# Side-chain changes in a minibinder against a DUF177 protein

The target was a DUF177 domain-containing protein from an Acidimicrobiia bacterium. Its site combined helices and loops, with acidic residues lying alongside hydrophobic patches.

Target sequence: MHSTPFMLDIGDLLTHPGEVREVELHGVINGEVHQARVAGPVDVTARLEGLTDGVYMVARAEVPVSVTCNRCLTDWDEDLEIEVRQLFGREPDEDGYGIDEHWIDTEGPIHDEVVLALPLAPVCREDCKGICASCGADLNTAPCQGHEKAESSPFAGLKDLLSD

Starting binder, 77 residues in four helices: SRRFQREFIGLAENIVREAERYGKEKKHVRVLRKMLRLIQAAAPGDLRLFKQYALKFLYYADYVLTNAEIREILRQQ

Predicted starting complex, target first:
């Protein structure tokens, strides 16, 4: 089932350059970064065009996402809309996507663009003070007493330098 | 500074290389590499955009790599 929603038989497009096919795709694509993740099936409308060197896809995807406030950890849902443009080549480079006989897997390109588009550090409101990650104290209403430092990523110093 | 940008890009290139060497899933290495290209395209002229992509890159690298692997990569720099 997983492979069926996003695996497309494009043999007709391979033998008829210039031919266009439009498809609608619906299925699960997992993706996450930090405080955001895909929360349900993705809806995709795609236009596929046969080319001499492969198949070209232009797609729009509507992606339900769950975000967690980077400060107070409150969750909410958003809809993310992305555009995906991908050549499925007969001889793709290492970052590209290819054709397996007469099949293409559209999940990969969509997954990549979803991850690239997910918000990194969403906040529920601009002035949210957050909660203490260790004890859960609501810093909007009461100060935290302080805690032992949690194990952090080796990238923590770089992340601090890169943050506003 | 442009020196920091160049040094960060060098580290990010090594992170992608080592993620592939450690055998991480192809889709994860591909995403890291695409982020690296966005970082390179933003440098040196768009510092804000550079920082945004660079920060997302590090969070994703944390997701893909273990802390031990990251420490080894940093030790080699």
């Amino acid at each position: 089932m997983h492979s069926t929603p996003f695996m497309l038989d494009i043999g007709d497009l391979l033998t008829h350059p210039g031919e266009v096919r439009e498809v609608e795709l619906h299925g699960v694509i997992n993706g996450e970064v930090h405080q955001a993740r895909v929360a349900g099936p993705v809806d995709v409308t795609a236009r596929l065009e046969g080319l001499t060197d492969g198949v070209y896809m232009v797609a729009r995807a509507e992606v339900p996402v769950s975000v967690t406030c980077n400060r107070c950890l409150t969750d909410w849902d958003e809809d993310l809309e992305i555009e995906v443009r991908q050549l499925f080549g007969r001889e793709p480079d290492e970052d590209g996507y290819g054709i397996d006989e007469h099949w293409i897997d559209t999940e990969g390109p969509i997954h990549d663009e979803v991850v690239l588009a997910l918000p990194l550090a969403p906040v529920c409101r601009e002035d949210c003070k957050g909660i203490c990650a260790s004890c859960g104290a609501d810093l909007n209403t009461a100060p935290c007493q302080g805690h032992e430092k949690a194990e952090s990523s080796p990238f923590a110093g770089l992340k601090d330098l890169l943050s506003d | 500074s442009r020196r920091f940008q160049r040094e960060f890009i060098g580290l990010a290139e090594n992170i992608v290389r080592e993620a592939e060497r450690y055998g991480k899933e192809k889709k994860h290495v591909r995403v890291l590499r695409k982020m690296l290209r966005l970082i390179q395209a933003a440098a040196p002229g768009d510092l804000r955009l550079f920082k945004q992509y660079a920060l997302k890159f590090l969070y994703y690298a944390d997701y893909v790599l273990t802390n031990a692997e990251i420490r080894e990569i940093l030790r080699q720099q």

All structures and outcomes here were computed, and none was measured in a laboratory. Each step mutated the current lead, the best design up to that point, and was compared with it.

## 1. R33->N and M35->F

R33->N with M35->F was predicted to impair binding. In binder helix 2, R33 had formed salt bridges with target E94 and D95, while M35 had rested on target L116. The variant could not be placed reliably on the target. Lost charge or a bulky ring might have been responsible, and the starting design was kept.

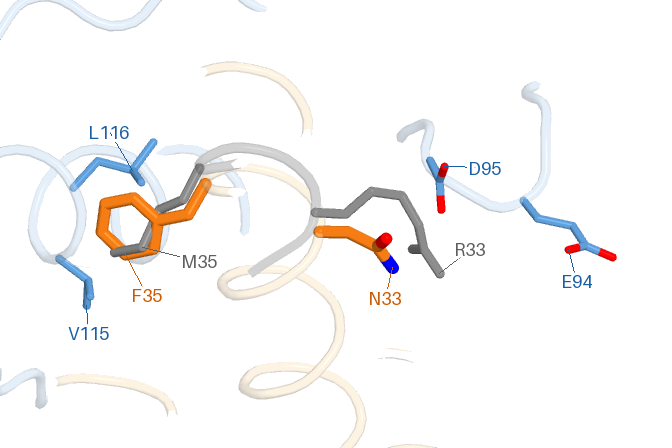
R33->N and M35->F near target E94, D95, V115 and L116, with old side chains gray, new ones orange and target residues blue. In every panel, a dashed line is a polar contact in that particular model; the text counts only contacts that most of the models share.

## 2. E20->K and Y63->Q

Predicted binding after E20->K and Y63->Q was stronger. In helix 1, E20 had lacked a steady partner, whereas K20 formed a salt bridge with target E94. In helix 3, Y63 had lain against target E32 and hydrogen-bonded to it; the slimmer Q63 bonded to the backbone of E32 and H34. Either change could have helped, and both entered the current lead.

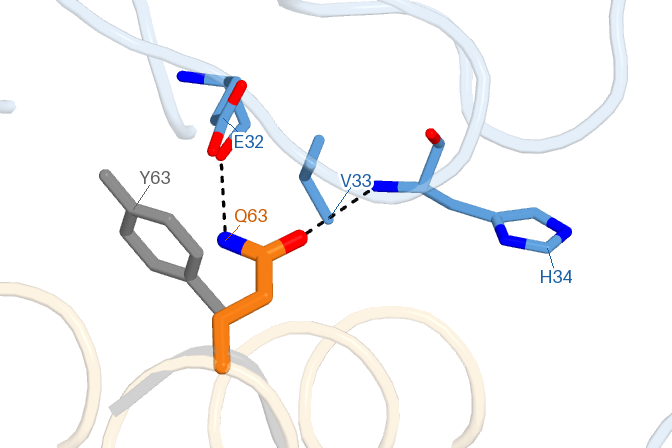
Y63->Q beside target E32, V33 and H34.

## 3. R30->S and L55->Q

Judged against the current lead, R30->S with L55->Q conferred diminished binding in the prediction. In helix 2, S30 hydrogen-bonded to target Y97 and D112 but lost arginine's packing and its salt bridge to D112. In helix 3, Q55 still lay against target L120 and L162, and traded packing on K159 for hydrogen bonds to its backbone and to S163. These bonds apparently did not compensate for lost charge or hydrophobicity, and the pair was dropped.

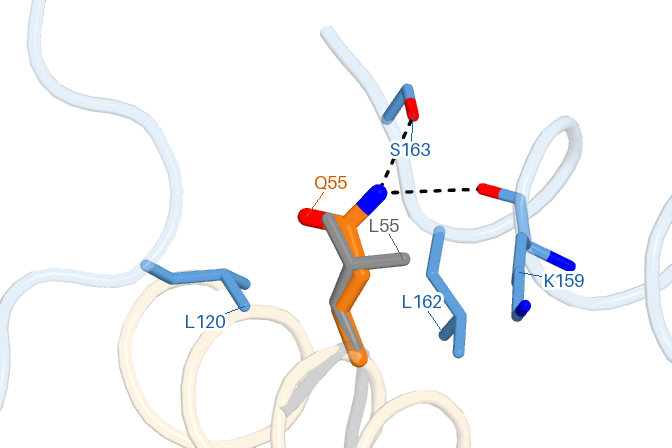
L55->Q among target L120, K159, L162 and S163.

## 4. K56->G

With K56->G engineered into the binder, the target was expected to find it a looser partner. K56 had reached from helix 3 to hydrogen-bond with the backbone of target L116 and L118 and lie against L120. Glycine only grazed L120, and binder V31 also lost touch with target V115. Lysine, which seemed to anchor this region, was retained.

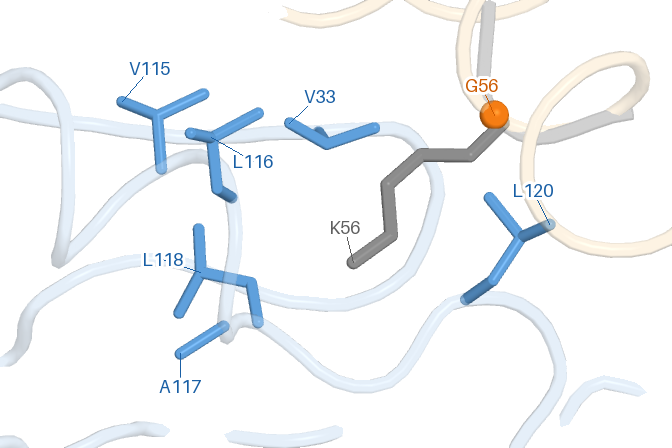
K56->G near target V115, L116, L118 and L120.

## 5. K20->Q and K27->P

K20->Q with K27->P was predicted to impair binding severely. Q20 reduced the salt bridge with target E94 to a hydrogen bond, and P27 scarcely reached target H111, against which K27 had packed. Proline may also have distorted helix 2, although the effects were not separated. Both lysines stayed.

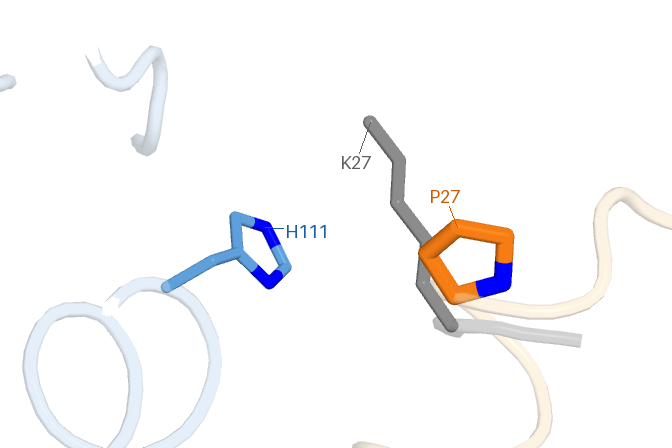
K27->P beside target H111.

## 6. Y60->H and L74->F

Modelled binding after Y60->H and L74->F was far weaker, and neither was kept. Y60 in helix 3 had covered target V33 and V115, and L74 in helix 4 had met target P154. No dependable arrangement of the complex emerged. Histidine may have been too polar for the valines, or phenylalanine too large beside the proline.

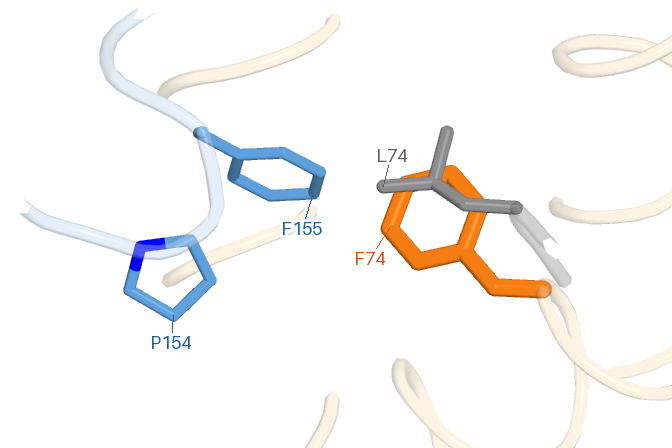
L74->F near target P154 and F155.

## 7. Q40->E

Relative to the current lead, Q40->E conferred essentially no change in predicted binding. Neither side chain at this helix 2 position touched the target consistently, which plausibly made the added charge harmless. Q40 remained.

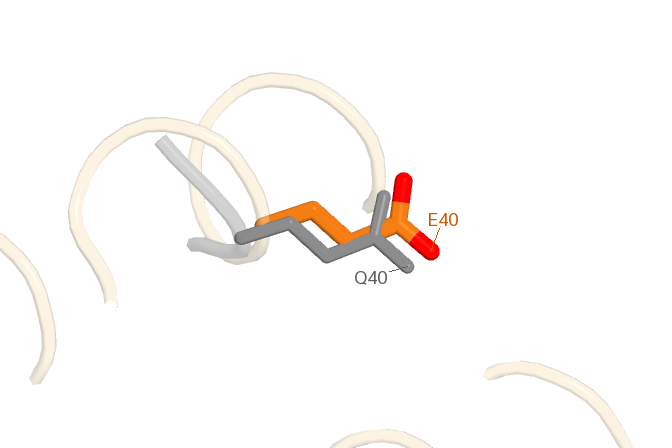
Q40->E, with no target residue near enough to draw.

## 8. K20->L and L58->A

With K20->L and L58->A introduced, the target was predicted to find the binder a roughly unchanged partner. L20 gave up the salt bridge to target E94. In helix 3, L58 had touched target F155, L158, K159 and L162, whereas alanine reached only K159; binder K51 also lost its packing on L162. The contacts did not explain why these losses were tolerated. The current lead stood.

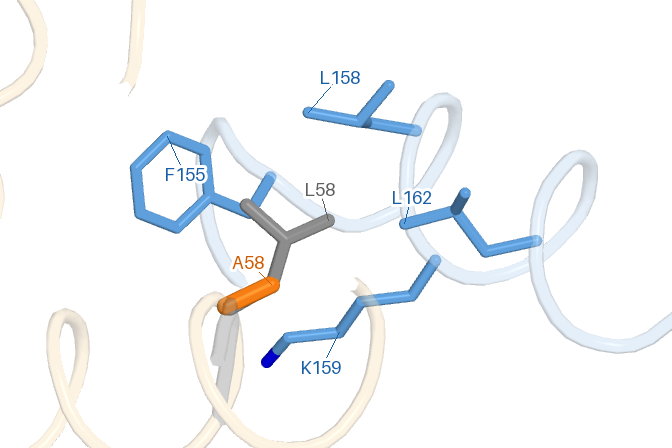
L58->A facing target F155, L158, K159 and L162.

## 9. V31->E and K51->E

V31->E with K51->E was expected to impair binding greatly. V31 in helix 2 had sat against target D112 and V115, while K51 in helix 3 had packed on target L162 and formed a salt bridge with D164. The variant's placement was uncertain, but each glutamate would have approached a target aspartate, suggesting repulsion. Both were discarded.

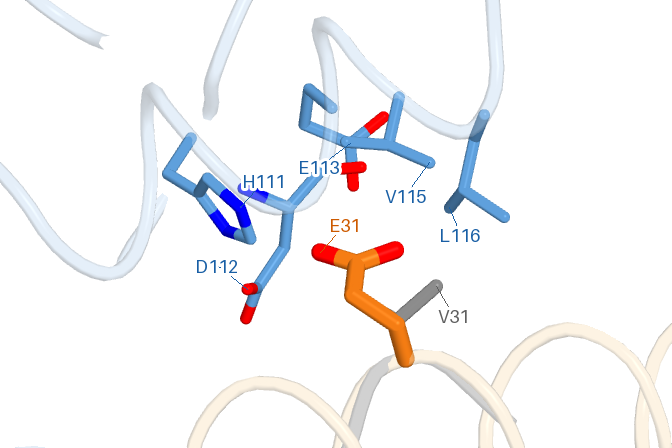
V31->E near target D112, V115 and L116, with the variant overlaid on the earlier design's pose.

## 10. F4->I and I15->V

Computed binding after F4->I and I15->V was about the same. F4 had touched target L161 and L162, but I4 made no lasting contact, and V15 only brushed target F155, where I15 had packed. These helix 1 contacts therefore appeared secondary. Neither mutation was carried forward.

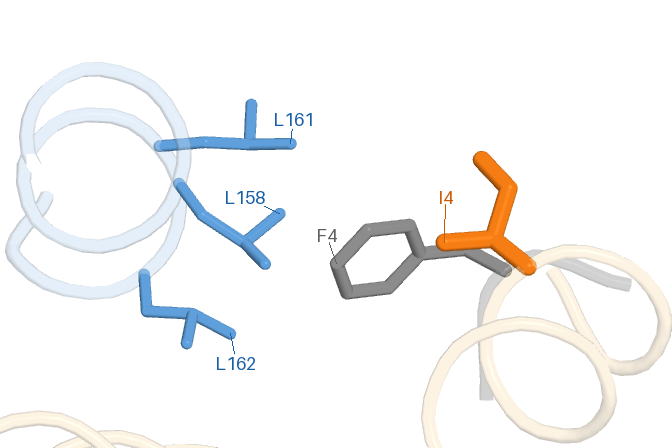
F4->I near target L158, L161 and L162.

## 11. K27->L

Compared with the current lead, K27->L conferred diminished predicted binding. Leucine packed against target H111 as lysine had, so the contacts left the decline unexplained. Lysine's positive charge may have suited the acidic surroundings, and it was kept.

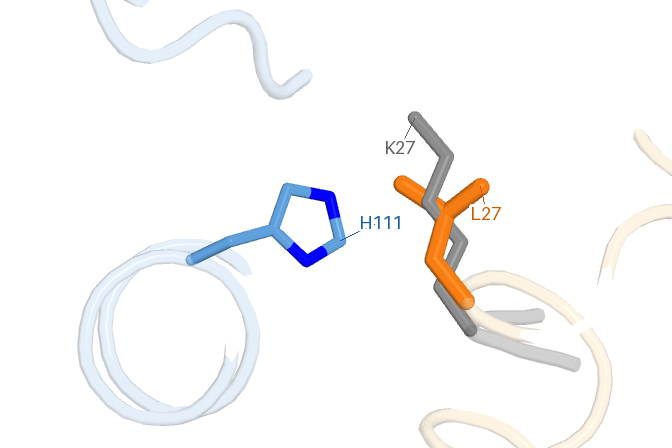
K27->L beside target H111.

## 12. A68->P

Once A68->P was engineered in, the target was expected to find the binder a tighter partner. Neither residue made steady contact with the target, so any explanation was indirect. Proline is often well accommodated in a helix's first turn, and may have steadied the start of helix 4 near target P154. It joined the current lead.

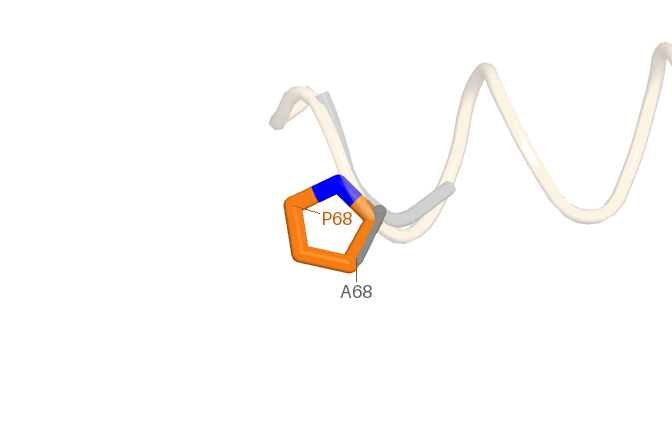
A68->P, with no target residue within drawing range.

## 13. L38->Q and L65->F

L38->Q with L65->F was predicted to improve binding. In helix 2, L38 had packed on target L116, which Q38 hardly touched. Loop position 65 had no regular target contact before or after. Elsewhere, binder K56 gained a hydrogen bond to the backbone of target V115, while binder R37 stopped packing on target D95. A small repositioning may have helped, but neither mutation could be credited alone. Both were adopted.

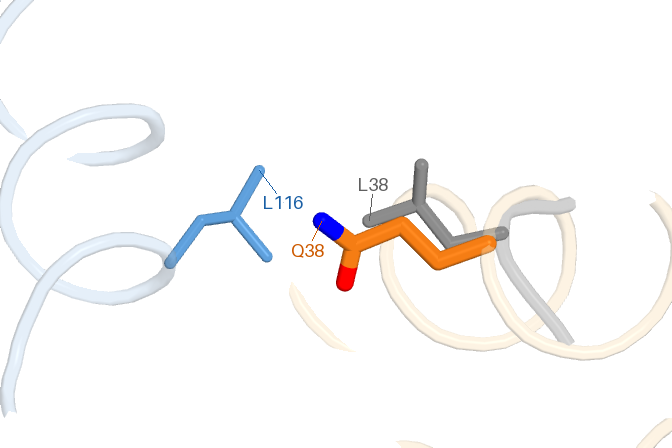
L38->Q beside target L116.

## 14. K27->A and N67->V

Predicted binding after K27->A and N67->V was weaker. A27 largely lost contact with target H111, whereas V67 in helix 4 touched target P154 as asparagine had. Given step 11, removal of the lysine was the likelier cause, although valine may have contributed. The pair was set aside.

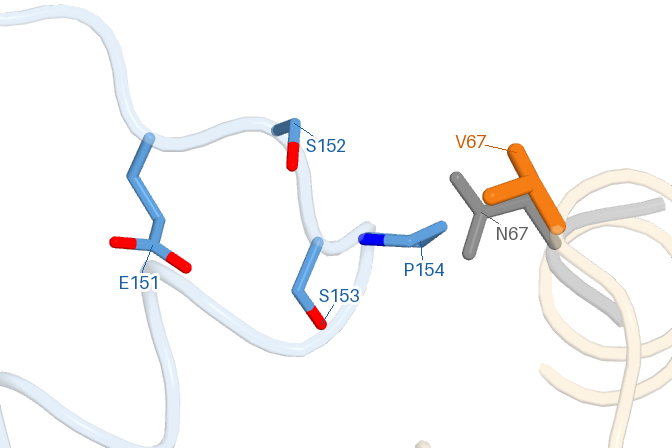
N67->V near target S152, S153 and P154.

## 15. R37->K

Against the current lead, R37->K conferred no appreciable change in modelled binding. Lysine preserved the salt bridge from helix 2 to target D95, suggesting that either basic side chain served. R37 was retained.

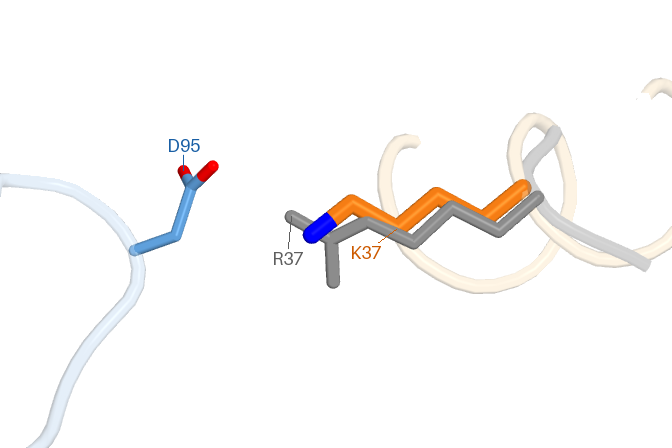
R37->K beside target D95.

## The final design and the target's preferences

The best design came from step 13 and carried E20->K, L38->Q, Y63->Q, L65->F and A68->P. It was predicted to bind far better than the start, with a confidently modelled interface.

Final sequence: SRRFQREFIGLAENIVREAKRYGKEKKHVRVLRKMLRQIQAAAPGDLRLFKQYALKFLYYADQVFTNPEIREILRQQ

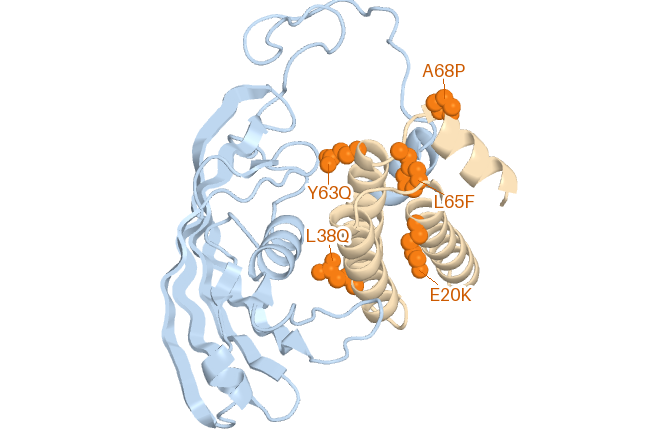
The final complex, with the target pale blue, the binder pale orange and side chains differing from the start as orange spheres.

The predictions favored a positively charged binder helix 2, with R30 and K34 facing target D112, and R33 and a basic residue at 37 facing target D95. Single mutations supported binder K27 beside target H111 and binder K56 against the target backbone from V115 to L118. Evidence for R30 and R33 came only from paired mutations, and K34 was untested.

Paired mutations also pointed toward keeping hydrophobic binder side chains: V31, M35 and Y60 against target V33, V115 and L116; L55 against target L120 and L162; and L74 against target P154 and F155. Binder Q63 offered hydrogen bonds to the target backbone at E32 and H34, and P68 was favored without direct contact. Smaller residues at binder positions 4, 15 and 58 were tolerated, as was losing the K20 salt bridge, in the combinations tried.

The predictions argued against replacing binder K27 or K56, stripping positive charge from the interface of helix 2, and placing glutamates near the target's aspartates. Extra hydrogen bonds did not necessarily make up for lost packing or a lost salt bridge.